# Side-chain edits in a minibinder against a Halobacteriovorax thioesterase

An aspartate flanked by two alanines places a negative charge on one strand of the target site, a surface of strands and loops on a thioesterase from Halobacteriovorax. The binder is a helical minibinder of 94 residues. All structures and outcomes described here are computed predictions that no experiment has verified.

Target sequence: MDRVKFKIQGRTFFSWSLELHVEHMNYGNHLANDKVLTLCHEARVRWLRENNHTELDIDGKALIQADAMIMYKSQGYVGDSIQIDLSLGEFNSKSFSLYYSISNTESGAEIARVKTALLFFDYQTQSITSASSSFLDYLKEIKEREL

Starting binder sequence: SENLDLSEFEGSAELFAMAVNVYMFIAMMLNDPEIAKEAKEVAKKFLKKYPDSDDIQYVFVNSERFLAFAKASGDPEMIKEAEELLQLLKDALN

In silico complex, binder last:
Amino acid sequence: MDRVKFKIQGRTFFSWSLELHVEHMNYGNHLANDKVLTLCHEARVRWLRENNHTELDIDGKALIQADAMIMYKSQGYVGDSIQIDLSLGEFNSKSFSLYYSISNTESGAEIARVKTALLFFDYQTQSITSASSSFLDYLKEIKEREL
Amino acid sequence: SENLDLSEFEGSAELFAMAVNVYMFIAMMLNDPEIAKEAKEVAKKFLKKYPDSDDIQYVFVNSERFLAFAKASGDPEMIKEAEELLQLLKDALN
Repeated sequence: MDRVKFKIQGRTFFSWSLELHVEHMNYGNHLANDKVLTLCHEARVRWLRENNHTELDIDGKALIQADAMIMYKSQGYVGDSIQIDLSLGEFNSKSFSLYYSISNTESGAEIARVKTALLFFDYQTQSITSASSSFLDYLKEIKEREL
Repeated sequence: SENLDLSEFEGSAELFAMAVNVYMFIAMMLNDPEIAKEAKEVAKKFLKKYPDSDDIQYVFVNSERFLAFAKASGDPEMIKEAEELLQLLKDALN
């Protein structure tokens, strides 16, 4: 099976840690594939919240996910302590990529690698829109920090 | 509904690949085969400018999802456009 391969771009600018619970597991008692995306979504929401934003309101603009790619690296199990690290890919006035590295904090093993494409959206006009100049400047600052 | 200015995307293979995926996403969101045609045309421009990019695989994976959506919709025009877009990307990967 040909898999999509990609490398994490950028340096980590936000991290979220949690313990995996039964609800995250599939029938085989390991982290379900669909829960990988759900956890990445939660990490993104937490990042936005720390900056006084929500996915419905980033300086008056909404954020929607246009696509995702996932590389599965190793299994996650109930009770695992995991960390999701966000880094910023390429962006312009209308869109940006986020990369997500999911790892076991005790073993250091990479569980999964994710990339999402995100768009600024105006629900009133139902159209793609541009981010505020303030938020674009924030993204530029993230890219320049090289944390 | 299509607010993309391709000049903002053409400067890098990653951004241009994202533009193709965005057109597919909009076509699915609006269930609109004319936007699917636009996705195919944007893909042709992407492939012409970045014929050896690793990002072609990224677009290909998304075109598989797009074809699955089109088949589920039952819209013959959506299916036709999605099949042609997938084939275009498949040929580019060979």

Each step edits the binder and compares the variant with the baseline, the best design up to that point.

Step 1. F25W seems to leave predicted affinity about intact. Phe25, in the binder's first helix, rests against target Ile64 and Ala66, and tryptophan meets the same pair. The patch apparently accepts a larger ring without rewarding it, and new polar contacts at binder Glu14 and Asp55 bring no net benefit. The baseline keeps Phe25.

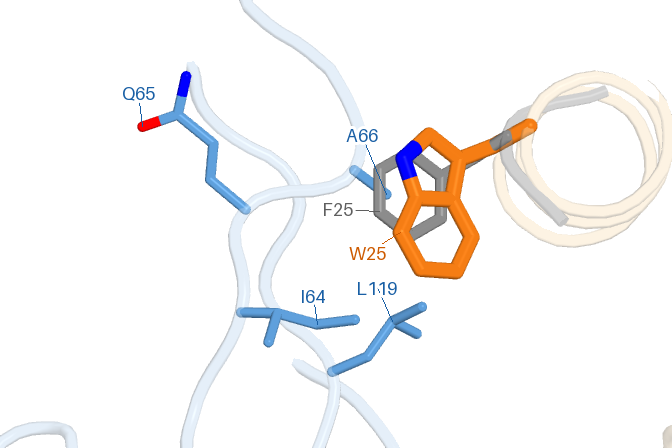
F25W is shown with the old side chain in gray, the new one in orange, and target Ile64, Gln65, Ala66 and Leu119 in blue. Each close-up shows one of several predicted models, with close polar atoms joined by dashes; only those that persist from model to model count as bonds in the text.

Step 2. Given Y58Q, the model would expect essentially unaltered binding. Tyr58, in the binder's third helix, hydrogen-bonds to target Asp67 and touches Met69, whereas glutamine lies against target Val4 and Met69. Binder Asn21 also loses its bond to Asp67, but binder Asn62 forms one, and binder Gln57 and Glu64 engage target Arg3. The gains may offset the losses, and Tyr58 stays.

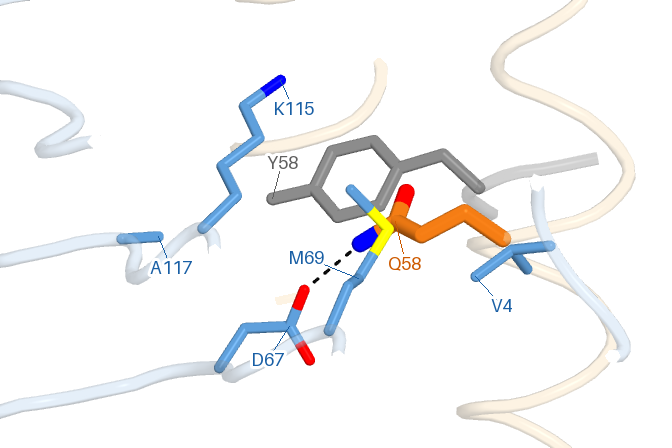
Y58Q is shown with target Val4, Asp67, Met69, Lys115 and Ala117.

Step 3. The E8P variant's engagement with the target is predicted to fade sharply. In the binder's opening loop, Glu8 makes a backbone hydrogen bond to target Asn92, a hydrogen bond to Ser93 and a salt bridge with Lys94. The variant cannot be placed reliably, so its contacts are unknown. Proline lacks an amide hydrogen and restricts the backbone, either of which could upset this loop. The edit is dropped.

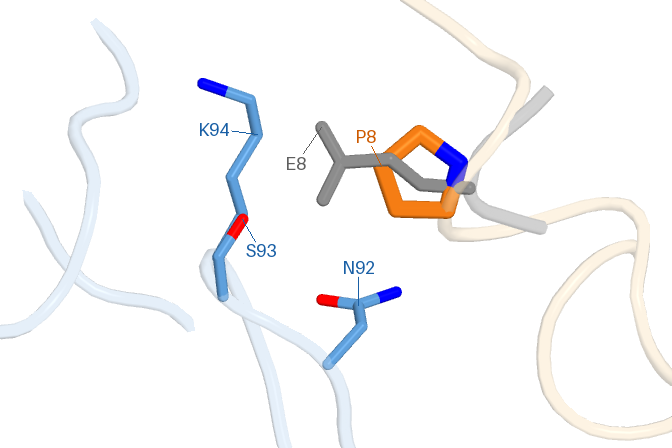
E8P is shown with target Asn92, Ser93 and Lys94.

Step 4. Following V61N, the binder is expected to bind more weakly. Val61, in the third helix, makes a nonpolar contact with target Val4. The asparagine variant yields no dependable model of the complex, but a polar amide is plausibly a poor partner for that hydrocarbon side chain. Val61 remains.

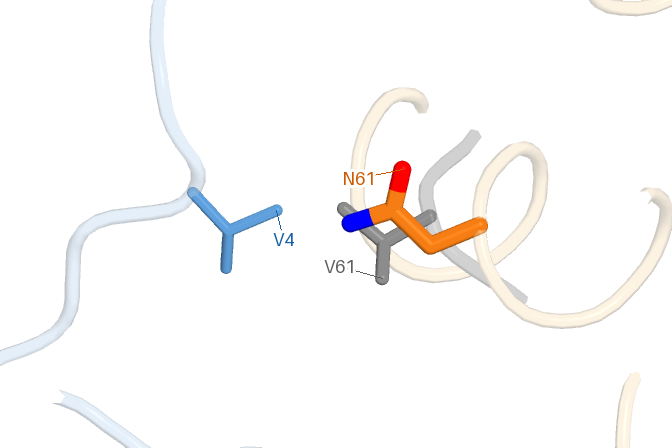
V61N is shown with target Val4.

Step 5. With L30R, the modelled binder appears to bind much more tightly. Leu30, in the first helix, has no consistent partner on the target, while arginine reaches the backbone of target Gln126 and hydrogen-bonds to it. Binder Arg65 also gains a bond to the backbone of target Ala66. A long hydrogen-bond donor probably secures a part of the helix that leucine leaves free. L30R enters the baseline.

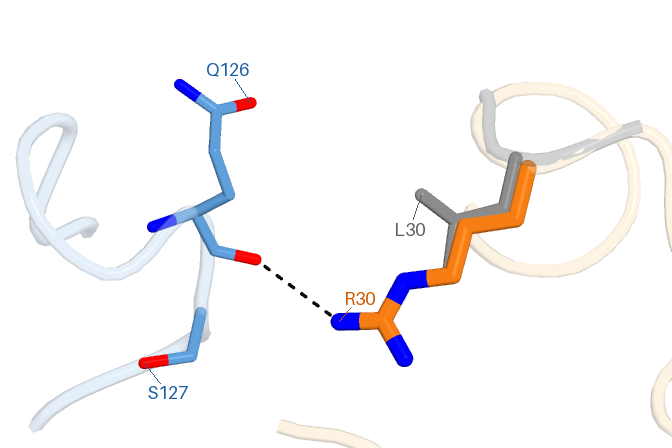
L30R is shown with target Gln126 and Ser127.

Step 6. For F9Y, computed affinity is up by a wide margin. Phe9, in the opening loop, lies against target Asn92. Tyrosine preserves that contact, and it also touches target Ser95 and hydrogen-bonds to it. The added hydroxyl seems to suit this polar stretch without sacrificing the ring's packing. F9Y is carried forward with L30R.

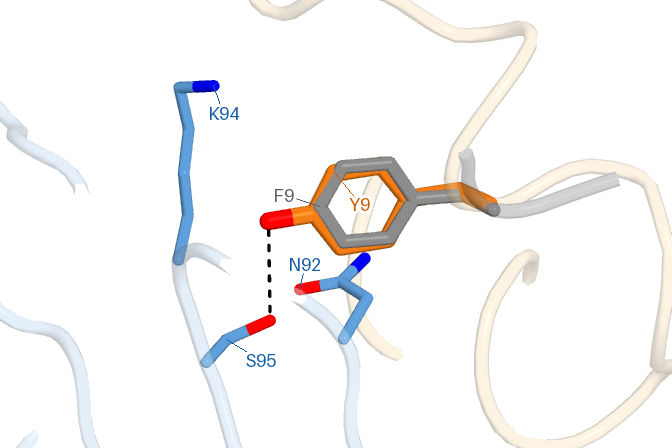
F9Y is shown with target Asn92, Lys94 and Ser95.

Step 7. E8F+N21T+R30P seems to diminish predicted affinity greatly. In the baseline, Glu8 holds target Asn92 through Lys94, Asn21 bonds to target Asp67, and Arg30 bonds to target Gln126. No trustworthy bound arrangement emerges for the variant. Phenylalanine removes a charge, threonine has less reach, and proline removes the arginine's donor groups and may distort the helix, but the loss cannot be assigned to any one edit. None is kept.

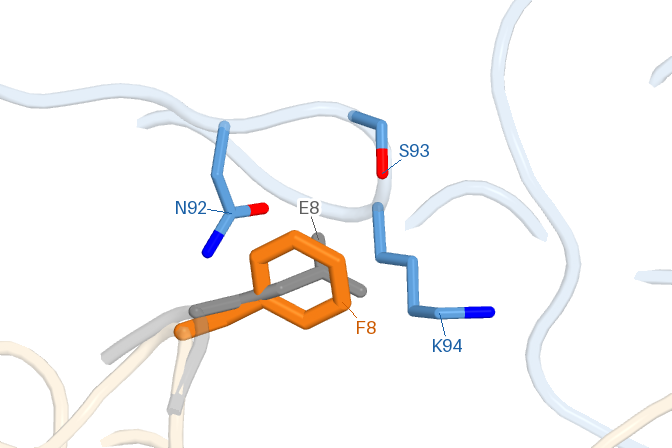
E8F is shown with target Asn92, Ser93 and Lys94.

Step 8. Given I26F, the model would expect little change in binding. Ile26, in the first helix, touches target Ile128, and phenylalanine extends across Leu119 and Phe121 as well. However, binder Phe25 loses contact with target Leu119, and binder Asp55 loses a salt bridge with target Lys115. The broader hydrophobic contact may only repay those losses, and the baseline is unchanged.

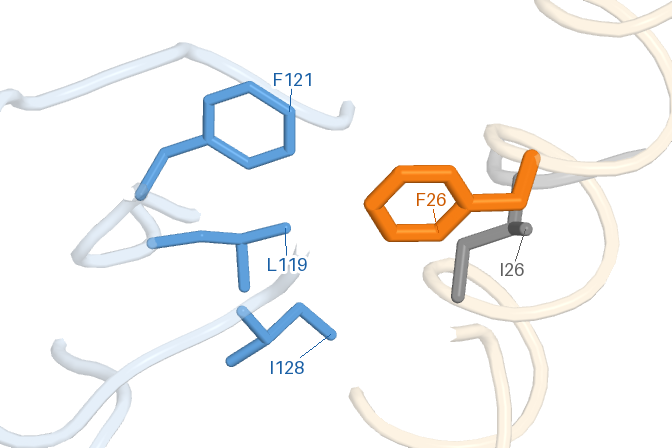
I26F is shown with target Leu119, Phe121 and Ile128.

Step 9. The F60Y variant's modelled engagement with the target remains roughly steady. Phe60, in the third helix, touches target Met1, whereas tyrosine finds no lasting partner. This suggests that the contact with the very end of the target chain contributes little. Phe60 is retained.

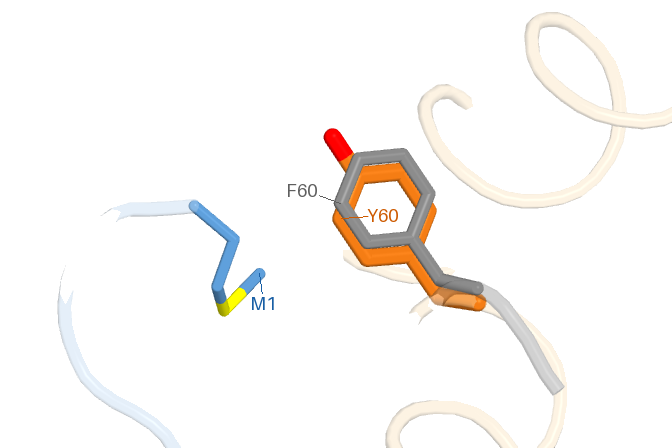
F60Y is shown with target Met1.

Step 10. Following I26Y, the binder is predicted to bind far more weakly. Tyrosine touches target Ile128, as isoleucine does, and adds a hydrogen bond to its backbone, but lacks the contacts that phenylalanine makes with Leu119 and Phe121. Elsewhere, binder Tyr9 loses its packing against target Ser95, while binder Glu64 pairs with target Arg3. Since phenylalanine is tolerated, the hydroxyl is the likely cause, perhaps because it steers the ring away from the nonpolar patch. The edit is set aside.

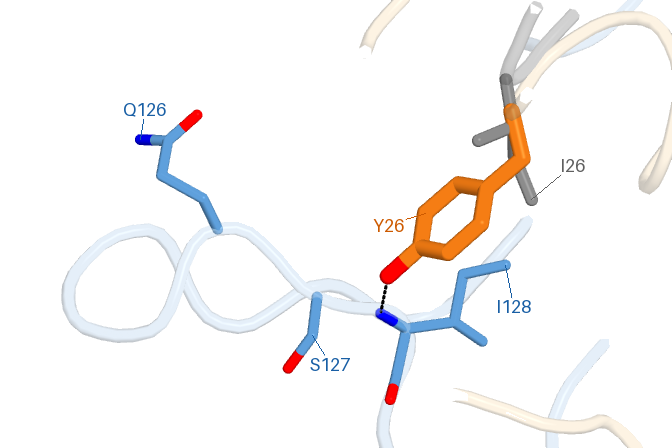
I26Y is shown with target Gln126, Ser127 and Ile128.

Step 11. With L15N, the binder appears in the model to bind much less tightly. Leu15, in the first helix, covers target Glu90 and Phe91, whereas asparagine hydrogen-bonds to Glu90 and leaves Phe91. Binder Glu8 also loses its backbone bond and salt bridge, and binder Leu4 parts from target Ile128. New contacts at binder Tyr9, Ser12 and Val61 do not compensate. Leucine's nonpolar bulk may help seat the neighboring loop, and Leu15 stays.

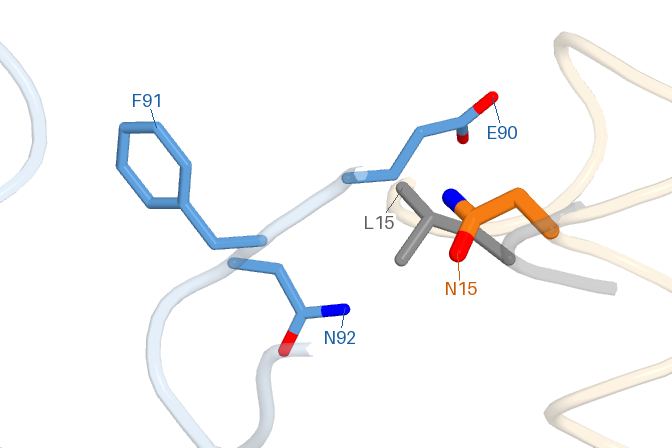
L15N is shown with target Glu90, Phe91 and Asn92.

Step 12. For N21Y, computed affinity is down by a wide margin. Asn21, in the first helix, hydrogen-bonds to target Asp67, while tyrosine lies against Asp67 and Ala117 without that bond. Binder Asn62 and Arg65 take up polar contacts with the aspartate. Step 2 loses the same Asn21 bond at little cost, so the likelier problem is a bulky ring crowding a charged group. Asn21 is kept.

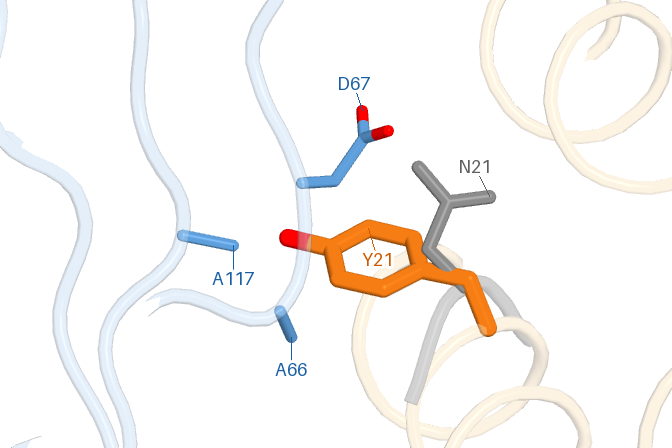
N21Y is shown with target Ala66, Asp67 and Ala117.

Step 13. V22I+I26F+R65P seems to enhance predicted affinity. In the first helix, Ile22 keeps valine's contact with target Leu119, and Phe26 spreads from target Ile128 onto Leu119 and Phe121. In the third, Pro65 gives up arginine's bond to the backbone of target Ala66, while binder Asn62 settles against target Asp67 and bonds to the backbone of Ala68. Binder Tyr9, Phe25 and Asp55 lose some contact. I26F alone is neutral, so the gain presumably involves one or both of the other edits, possibly together with it. All three enter the baseline.

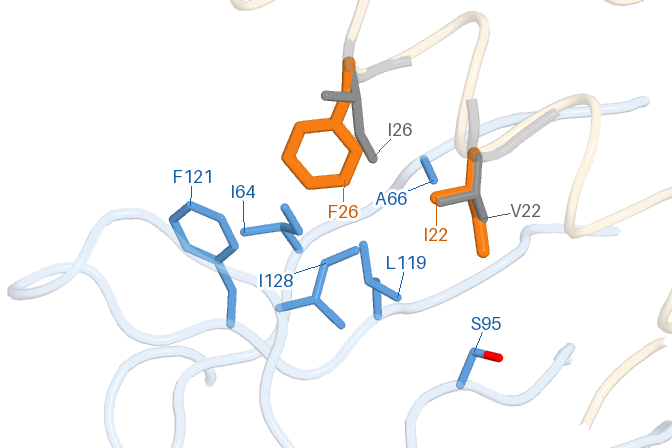
V22I+I26F is shown with target Ile64, Ala66, Ser95, Leu119, Phe121 and Ile128.

Step 14. Given E14Y+Q57Y+Y58W, the model would expect diminished binding. Glu14, in the first helix, sits near the like charge of target Glu90 but forms a salt bridge with Lys115. Tyrosine removes both interactions while keeping hydrogen bonds to target Ser97 and Tyr99. In the third helix, Tyr57 adds target Arg3 to glutamine's contact with Val4, and Trp58 keeps the partners of Tyr58. The lost salt bridge may matter, as may the loss of binder Asn62's bond to target Ala68, but no edit is tested alone. The baseline stands.

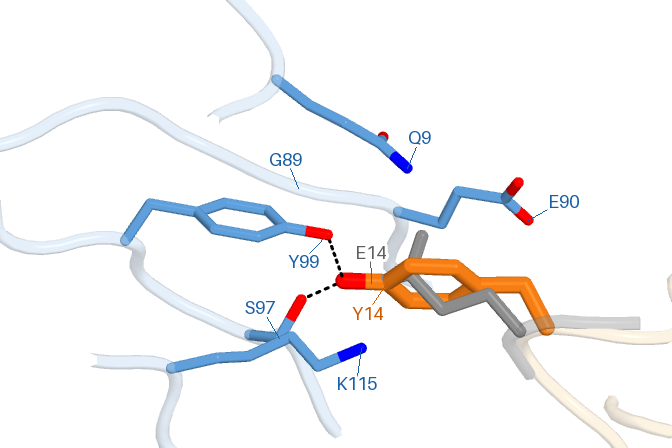
E14Y is shown with target Gln9, Gly89, Glu90, Ser97, Tyr99 and Lys115.

Step 15. The E8D variant's engagement with the target is predicted to remain about steady. The shorter aspartate gives up glutamate's contacts with target Ser93 and Lys94 but retains the backbone hydrogen bond to Asn92. Taken with the proline result, this suggests that the backbone at binder position 8 matters more than the side chain's reach. Glu8 stays.

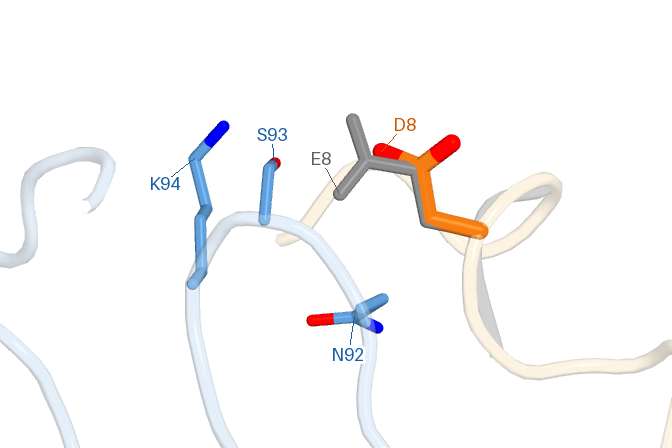
E8D is shown with target Asn92, Ser93 and Lys94.

Step 16. Following L93S, the binder is expected to bind about as strongly as before. Leu93, in the binder's fourth helix, touches target Met1. Serine does not maintain that contact, and binder Phe60 also separates from Met1. As in step 9, packing against this methionine appears dispensable. The edit is not adopted.

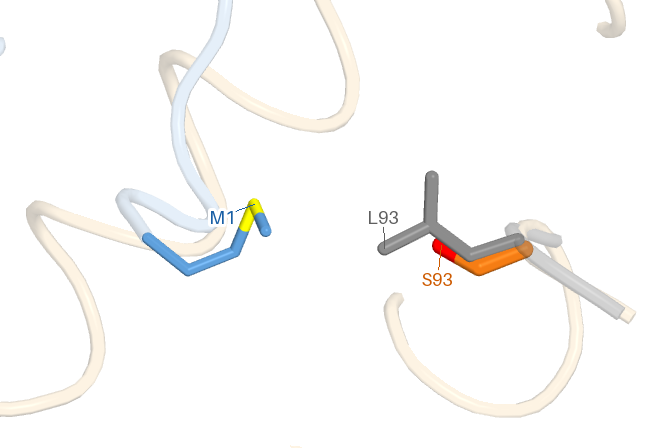
L93S is shown with target Met1.

The best design is the baseline from step 13, which carries F9Y+V22I+I26F+L30R+R65P. It ranks far above the start in predicted binding, and its interface is modelled with confidence.

Final binder sequence: SENLDLSEYEGSAELFAMAVNIYMFFAMMRNDPEIAKEAKEVAKKFLKKYPDSDDIQYVFVNSEPFLAFAKASGDPEMIKEAEELLQLLKDALN

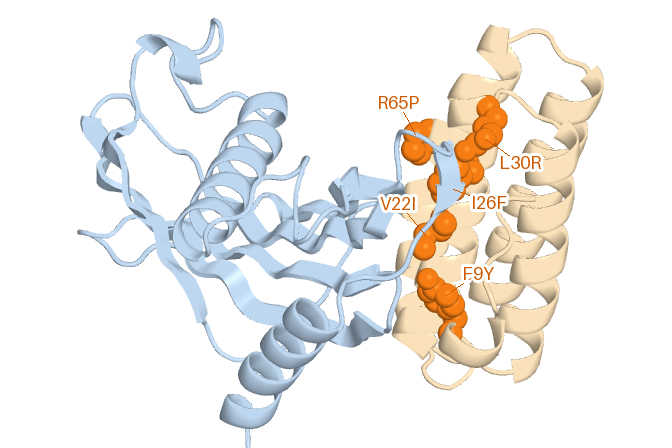
The final complex is shown with the target in pale blue, the binder in pale orange, and the side chains that differ from the start as orange spheres.

The predictions favor a binder whose first helix lays nonpolar side chains across the target's strands: Leu15 against target Phe91, Met18 against Ala117, Phe25 against Ile64 and Ala66, and Ile22, Phe26 and Met29 over the patch formed by Leu119, Phe121 and Ile128. In the third helix they prefer a nonpolar Val61 against target Val4. Ile22, Phe26 and Pro65 are supported as an improvement only as a set.

Around this core, the predictions favor well-placed polar groups, most clearly tyrosine at binder position 9 for target Ser95 and arginine at position 30 for the backbone of Gln126. The favored design also retains a backbone bond from position 8 to target Asn92, a compact Asn21 beside target Asp67, and an acidic Glu14 beside target Lys115. Contacts with target Met1 and extra bulk at binder position 25 appear to offer little. The binder substitutions to avoid, as modelled, are proline at 8, asparagine at 15 or 61, and tyrosine at 21 or 26.